Fitting a two-helix minibinder to HndA

A tryptophan sits on a helix near the end of HndA, the NADP-reducing hydrogenase subunit from an unclassified Ferrovum. Lysines and acidic residues surround it, and a short strand and loops bearing leucines and a histidine complete the site. A 75-residue minibinder was modelled against this surface and then altered by a script. All structures and binding changes here came from computer predictions, not from experiments.

The target sequence, possibly one domain of the protein: MDTVEFHHESVIRQAAERYRDVPGALLPILHHIQDTIGFIPNQTASELSPILNLSRAEIHGVITYYHHFKQTAPAKHTVAICQAEACQARGCRSLTKDATAMLAGDHDWHIEHAYCLGLCATGPAIEINGQLKAHVTSEKLQKWIKDAKENA

The starting binder: GPSKKERKRIKKIKKAKKLNKEIDKLEKILDKLLPKYLTAQKNGDKKLAKRIMKNYEKIDKQEEKLERKKRRALQ

Predicted structure:
């Protein structure tokens, strides 16, 4: 068991202990695990099964039913592109296509759509790793993506 | 040693790196201005919001000039 697996197992056990007396504790336990680790580790069902007296299949079914739960580590980087109507008129759709092409196959990045960042008059607008950007071009975005990789 | 063609490319890369440092300075200023702009808008301070955006546009144009200079240096 490596250090990361030991840490994840410790968090899973701590979550189970915290909610052990709560009927229907599985959902609170899964929320605690994800809030702490950032996702639901793959050993979660096997660790919780004997504690909660639920089958691995039942636990896995709950994890996969709720879209909120993530079973893989979140992407290292995020870009959110404004899809508001005013931003679309300024070329957000084209920027989204370019971003998708730039990041194709790059599992370190997650592209998402944002609705109104408050910057539509200065569109296209994005948020990259928590930082707002306005008057975005594909050339600027390419540079910021490259900069984020070099600084990681 | 390196060929004449290789020395010329290294010199172009050095120039582009210096320009990137200047661009990064301007980007940091722009990054600080956007939250201030949004705060001014939220507070209804239209004069401040307009002043901030005017400054933003000025710096954004300076950055674009540097980006063009960088592209030419790498050609």
């Amino acid at each position: 068991m490596d250090t990361v697996e030991f840490h994840h197992e410790s968090v899973i056990r701590q979550a189970a202990e915290r909610y052990r007396d709560v009927p229907g504790a599985l959902l609170p336990i899964l929320h605690h695990i994800q809030d702490t680790i950032g996702f639901i580790p793959n050993q979660t069902a096997s660790e919780l099964s004997p504690i909660l007296n639920l089958s691995r299949a039942e636990i896995h079914g709950v994890i996969t039913y709720y879209h909120h739960f993530k079973q893989t580590a979140p992407a290292k980087h995020t870009v959110a592109i404004c899809q508001a109507e005013a931003c679309q008129a300024r070329g957000c759709r084209s920027l989204t296509k370019d971003a998708t092409a730039m990041l194709a196959g790059d599992h370190d990045w997650h592209i998402e759509h944002a609705y109104c960042l408050g910057l539509c008059a200065t569109g296209p607008a994005i948020e990259i790793n928590g930082q707002l950007k306005a008057h975005v071009t594909s050339e600027k975005l390419q540079k910021w993506i490259k900069d984020a990789k070099e600084n990681a | 040693g390196p060929s004449k063609k290789e020395r010329k490319r290294i010199k172009k890369i050095k120039k582009a790196k210096k320009l990137n440092k200047e661009i990064d300075k301007l980007e940091k200023i722009l990054d600080k201005l956007l939250p201030k702009y949004l705060t001014a808008q939220k507070n209804g301070d239209k004069k401040l919001a307009k002043r901030i955006m005017k400054n933003y546009e000025k710096i954004d144009k300076q950055e674009e000039k540097l980006e063009r200079k960088k592209r030419r240096a790498l050609q």

The binder's first helix ran from the target's K143 and W144, across the strand from Q131 to K133, to the loop at G118 and L119. Its second helix passed the target's T122, A134, H135, K140 and E139. Each mutant was made from the best design so far, called the parent, and compared with it. Replacements were always in the binder, and any residue numbered above 100 belongs to the target.

The first mutant combined N20->S with L38->V and was predicted to be advantageous. Both positions lay on the first helix. N20 had only grazed K143, and serine made no lasting contact, while valine rested against G118 and L119 as leucine had. The binder's Q41 gained a hydrogen bond to the G118 backbone, although its I23 and R71 lost some packing. Perhaps the shorter valine let the helix settle closer to the loop, but neither replacement was tested alone. This mutant became the parent.

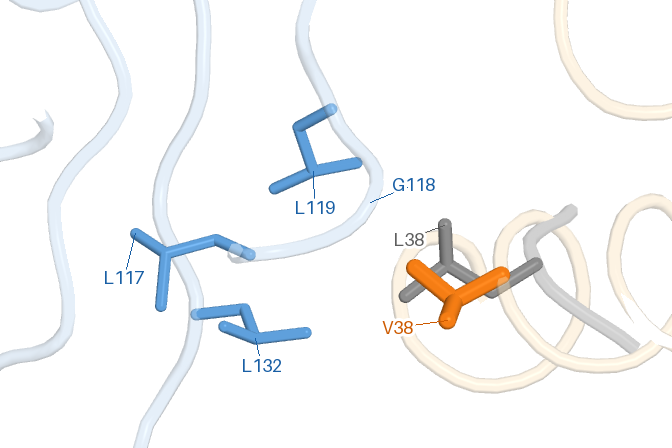
L38->V beside the target's G118 and L119, with the old side chain in gray, the new one in orange and target residues in blue. These views use one predicted model apiece and draw its polar contacts as dashes; the text counts only contacts that most of the models share.

Pairing E27->I with V38->I was predicted to be damaging, and the model could not place the binder reliably. E27 had formed a salt bridge with K143 and both hydrogen-bonded to and leaned on W144. Isoleucine can supply neither polar interaction, which may have mattered more than one extra carbon at position 38. The parent stayed.

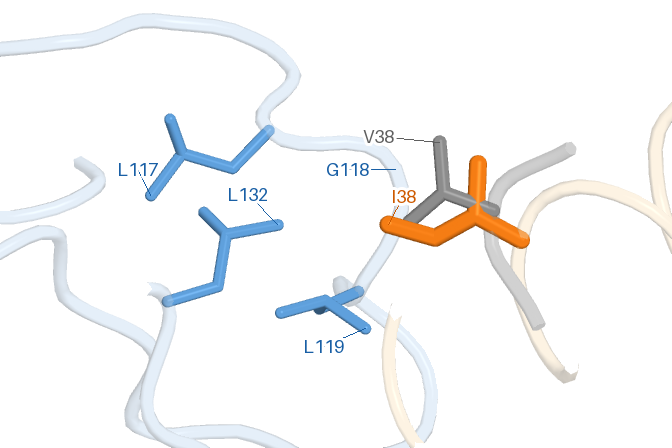
V38->I near the target's L117, G118, L119 and L132.

On the second helix, Y56->N was predicted to be damaging. The tyrosine had lain against H135, which the smaller asparagine hardly reached. The binder's D60 picked up a contact with that histidine, but E57 lost its hydrogen bond to it. The broad face of an aromatic ring probably covered H135 better than a short amide could, and tyrosine was kept.

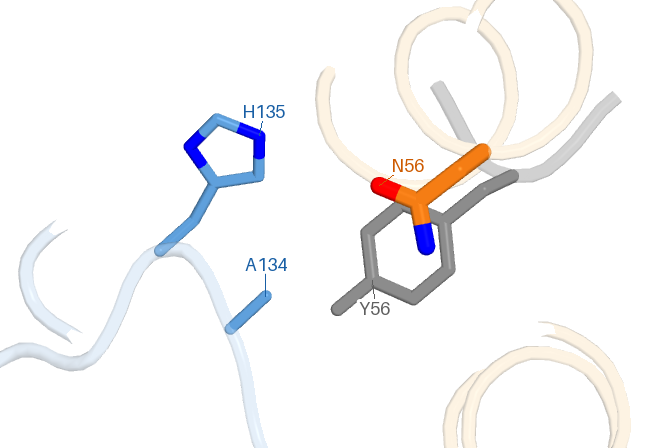
Y56->N next to the target's A134 and H135.

For D31->L, the prediction was severely damaging. From the first helix, the aspartate had touched Q131, shared a backbone hydrogen bond with it and formed a salt bridge with K133. With leucine there was no trustworthy binding arrangement. Since this was a single replacement, it suggested that the target's polar strand was a poor home for a greasy side chain at this position.

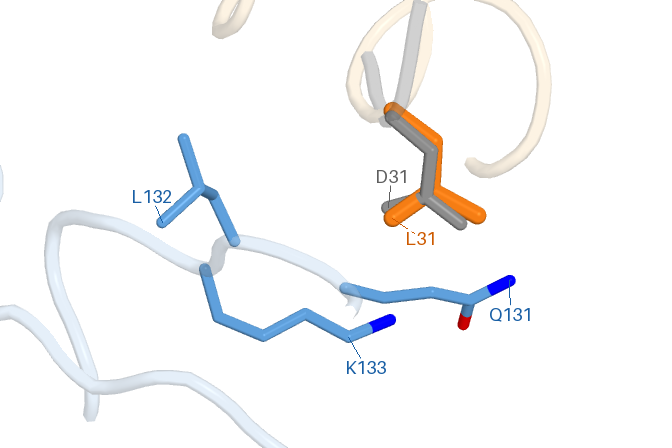
D31->L facing the target's Q131, L132 and K133.

E27->Y together with D31->Q was predicted to be highly damaging, leaving the binder's placement uncertain. The pair removed the acids that had met K143 and K133. Tyrosine and glutamine can form hydrogen bonds but carry no charge to match a lysine, a plausible cause that could not be assigned to either position alone.

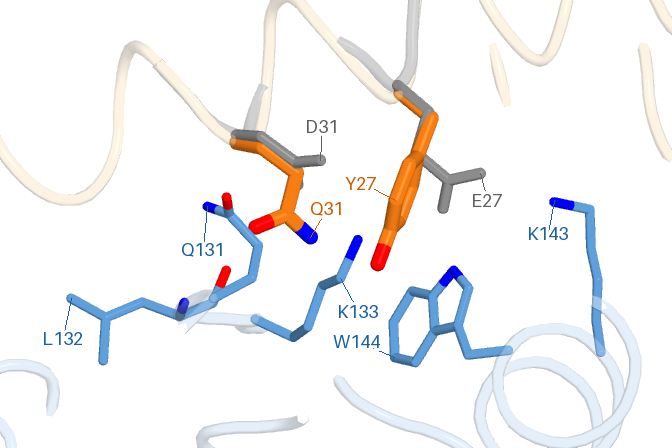
E27->Y and D31->Q laid onto the earlier design's pose, near the target's Q131, K133, K143 and W144.

A mutant carrying D31->Q, E57->S and E67->T was also predicted to be severely damaging, and it gave no dependable complex. Besides the salt bridge to K133, it gave up the glutamate at 57 that had touched and hydrogen-bonded to H135. E67 had only brushed K143, so the first two replacements were the likelier culprits. The parent remained unchanged.

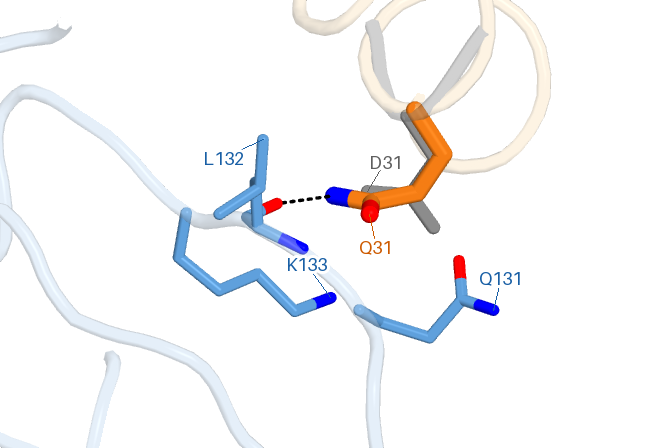
D31->Q beside the target's Q131, L132 and K133.

E67->W, toward the end of the second helix, was predicted to be strongly advantageous. Where glutamate had scarcely met K143, tryptophan spread across E139, K140 and K143. Those residues have charged tips, but their hydrocarbon stems can make a bed for a large flat ring, which probably explained the gain. The binder's R71 regained its packing against E139, and E27 moved its salt bridge from K143 to K133 while losing its hydrogen bond to W144. This mutant became the new parent.

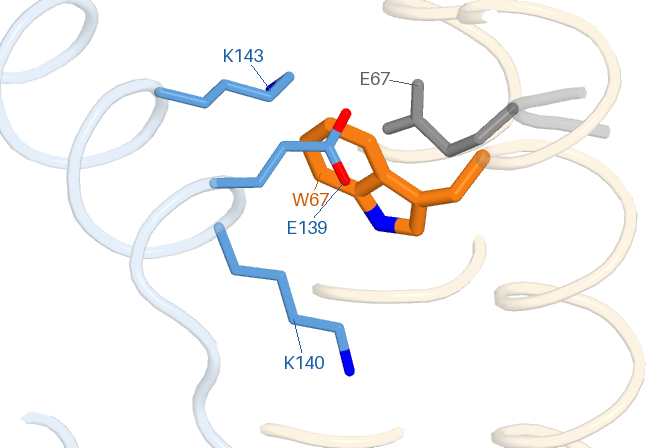
E67->W among the target's E139, K140 and K143.

Making D24->L, D31->E and L34->F together was predicted to be very damaging, with no reliable fit to the target. D24 had paired with K143, D31 had held the strand, and L34 had nestled among L119, L132, K133 and A134. A lost charge, a longer acid or a crowding ring could each have been responsible. None was carried forward.

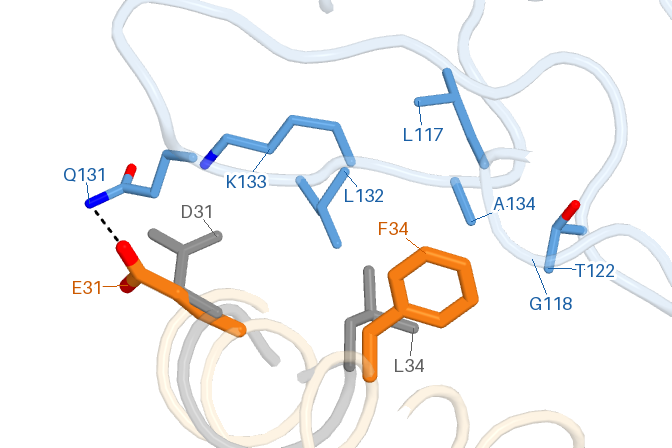
L34->F and D31->E near the target's T122 and the stretch from Q131 to A134.

The combination of E27->Q, D31->Q and Y56->N was predicted to be damaging. Q27 still leaned on W144 and hydrogen-bonded to K133, and Q31 hydrogen-bonded to Q131, but both salt bridges to K133 were gone. N56 gave up the tyrosine's contacts with A134 and most of its hold on H135, and E57 again lost its hydrogen bond. The amides could evidently occupy this interface, though Y56->N had been unfavorable alone, so their own cost was unclear.

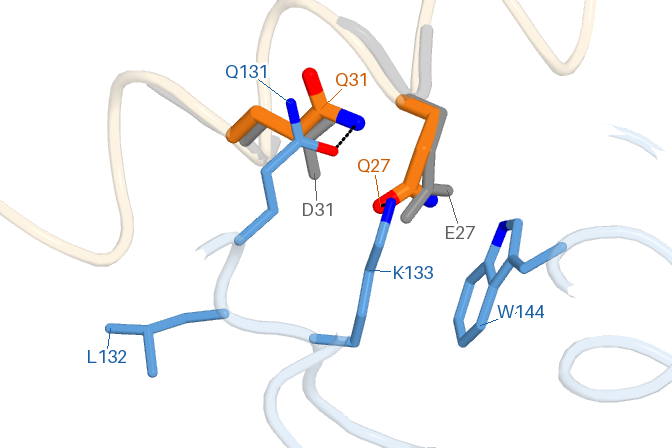
D31->Q and E27->Q with the target's Q131, K133 and W144.

By itself, L34->M was predicted to be damaging. The binder adopted a different pose, in which methionine touched the target's L27, P28 and H31 instead of L119 and the stretch from L132 to A134. Both side chains are hydrophobic, so the branched shape of leucine may have been what suited the original patch. Leucine stayed.

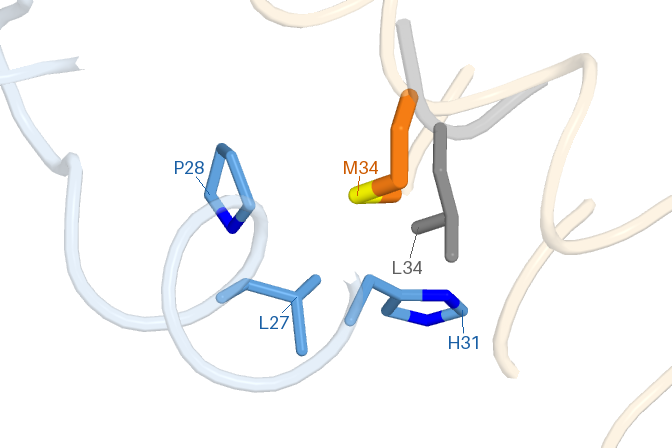
L34->M near the target's L27, P28 and H31, with the old binder laid onto the new pose.

The model predicted D24->E to be damaging. Like aspartate, glutamate formed a salt bridge with K143 while sitting near the like charge of D147. The contacts therefore did not explain the result, and the shorter acid was retained.

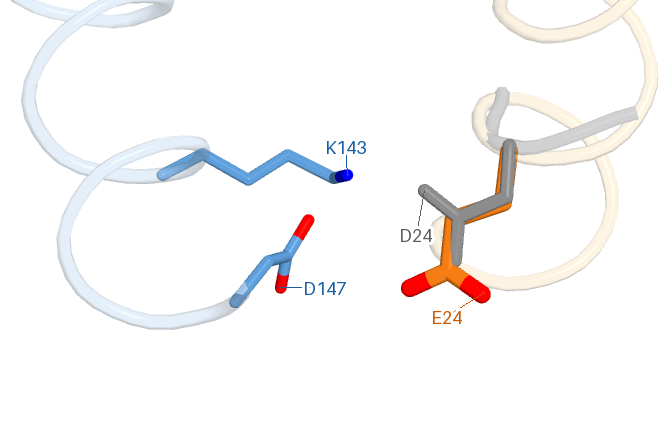
D24->E with the target's K143 and D147.

K42->R, E63->D and W67->E were jointly predicted to be severely damaging. Position 42 made no stable contact either way. Shortening E63 removed its salt bridge with K140, and glutamate at 67 merely skimmed K143 where tryptophan had covered three residues. The binder's E27 also swung back from K133 to K143 and left W144. Given the earlier single replacement at 67, losing the ring probably accounted for much of the decline.

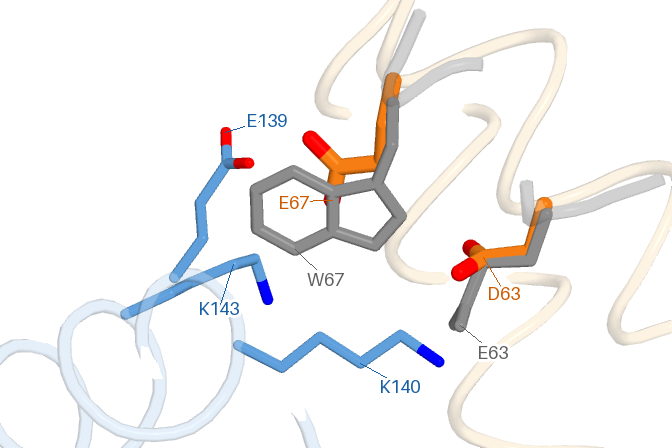
W67->E and E63->D beside the target's E139, K140 and K143.

With E27->Y, V38->L and Q41->I, the predicted effect was highly damaging, and the binder had no well-defined position. The mutant removed the acid serving K133 and W144, put leucine back beside G118 and L119, and replaced the glutamine that had hydrogen-bonded to the G118 backbone. Leucine had fitted in the starting design, which cast more suspicion on the two lost polar groups.

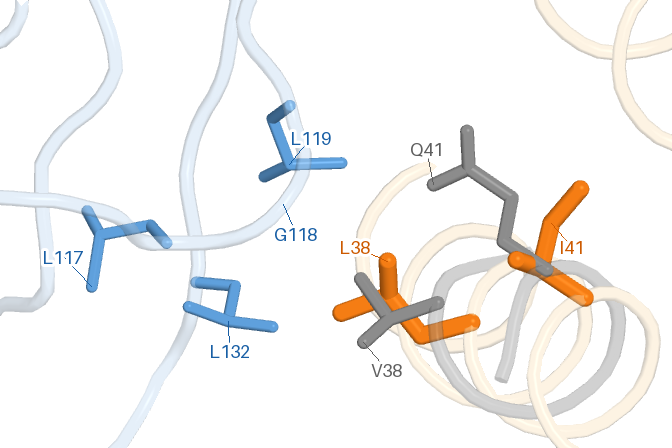
V38->L and Q41->I by the target's L117, G118, L119 and L132.

Introducing L34->P, M53->R and D60->E was predicted to be very damaging. Proline still touched L119 and L132 but no longer K133 or A134, and it may have distorted the first helix. Arginine lost the methionine's contact with T122. E60 kept the salt bridge to K140 and added a hydrogen bond to H135, but the binder's Y56 and E57 lost contacts with that histidine, and Q41 let go of G118. The parent stood.

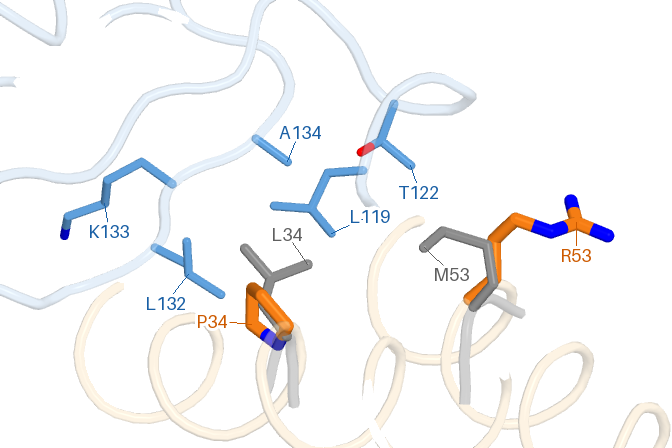
L34->P and M53->R near the target's L119, T122, L132, K133 and A134.

S20->W with R71->Q was predicted to be damaging. The new tryptophan lay against K143, which serine had hardly touched. At the far end of the second helix, glutamine offered E139 only a hydrogen bond in place of arginine's packing and salt bridge. The lost charge pair may have outweighed the added surface, and both replacements were dropped.

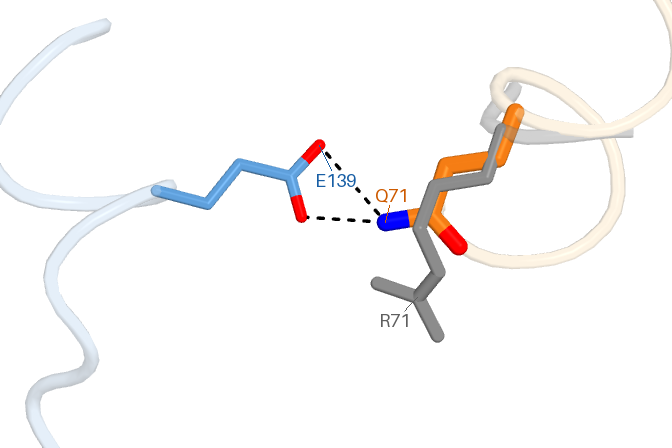
R71->Q next to the target's E139.

Together, E27->D, Y56->F and K70->R were predicted to be advantageous. Aspartate hydrogen-bonded to W144, where glutamate had leaned on that ring and paired with K133. Phenylalanine still covered A134 and H135 without the tyrosine's hydrogen bond to the A134 backbone, and R70 only skirted E139 and K143. Elsewhere, D31 lost its backbone hydrogen bond, D60 its salt bridge and R71 its packing. These contacts did not clearly explain the gain, though they suggested that the ring at 56 mattered more than its hydroxyl. All three replacements entered the parent.

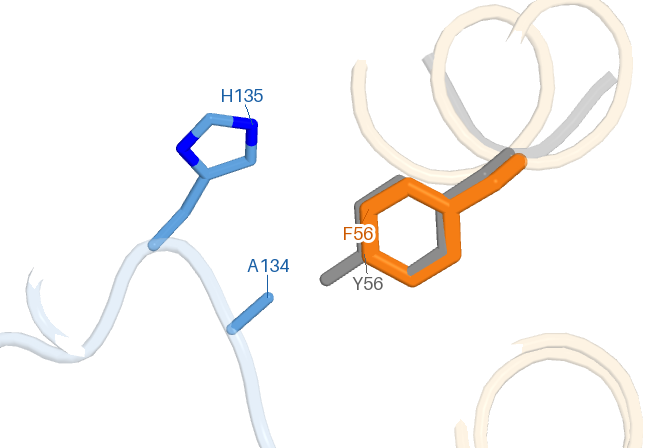
Y56->F beside the target's A134 and H135.

The set I23->D, D24->N and R70->Q was predicted to be severely damaging. D23 formed a new salt bridge with K143, N24 traded its own for a hydrogen bond, and Q70 made no lasting contact. The binder's D27 also paired with K143 and D60 engaged H135 and K140, while E57 lost its hydrogen bond to H135. With so many polar contacts gained, the size of the decline had no obvious explanation. The parent was kept.

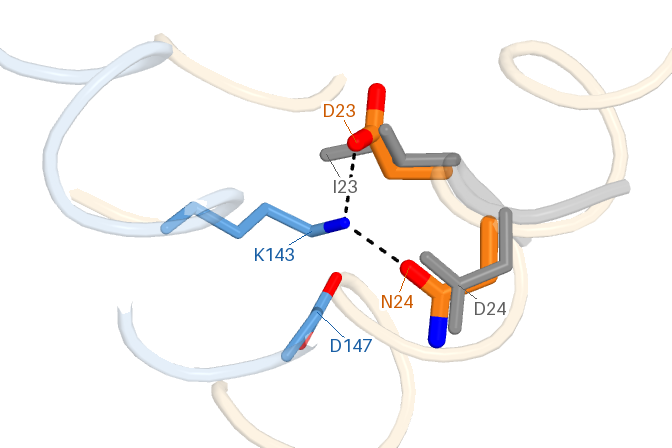
D24->N and I23->D with the target's K143 and D147.

The best design overall thus carried N20->S, E27->D, L38->V, Y56->F, E67->W and K70->R. It was predicted to bind far better than the starting design, and its interface was modelled with confidence.

The final binder: GPSKKERKRIKKIKKAKKLSKEIDKLDKILDKLLPKYVTAQKNGDKKLAKRIMKNFEKIDKQEEKLWRKRRRALQ

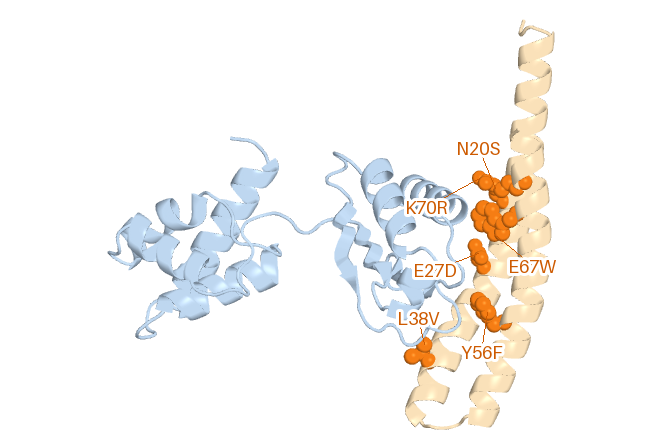
The whole final complex, with the target in pale blue, the binder in pale orange and the side chains that differ from the start as orange spheres.

For this target, the predictions favored hydrophobic contacts flanked by well-placed charges. On the binder's first helix, that meant leucine at 34 against L119 and L132 to A134, with Y37 and V38 on the neighboring loop. It also meant acids facing the polar residues: D24 for K143, D27 for W144 and D31 for K133. On the second helix, the clearest preference was tryptophan at 67 across E139, K140 and K143, followed by an aromatic ring at 56 over H135. M53 against T122, E57 at H135, E64 at K140 and R71 at E139 completed the modelled interface, though none was tested alone.

The predictions argued against leucine at 31, methionine at 34, glutamate at 24 and shrinking the rings at 56 or 67. Every mutant that removed the charge at 24, 27 or 31 was also predicted to do worse, although most carried other replacements too. Keeping a side chain's chemical class or adding a salt bridge was no guarantee of better predicted binding.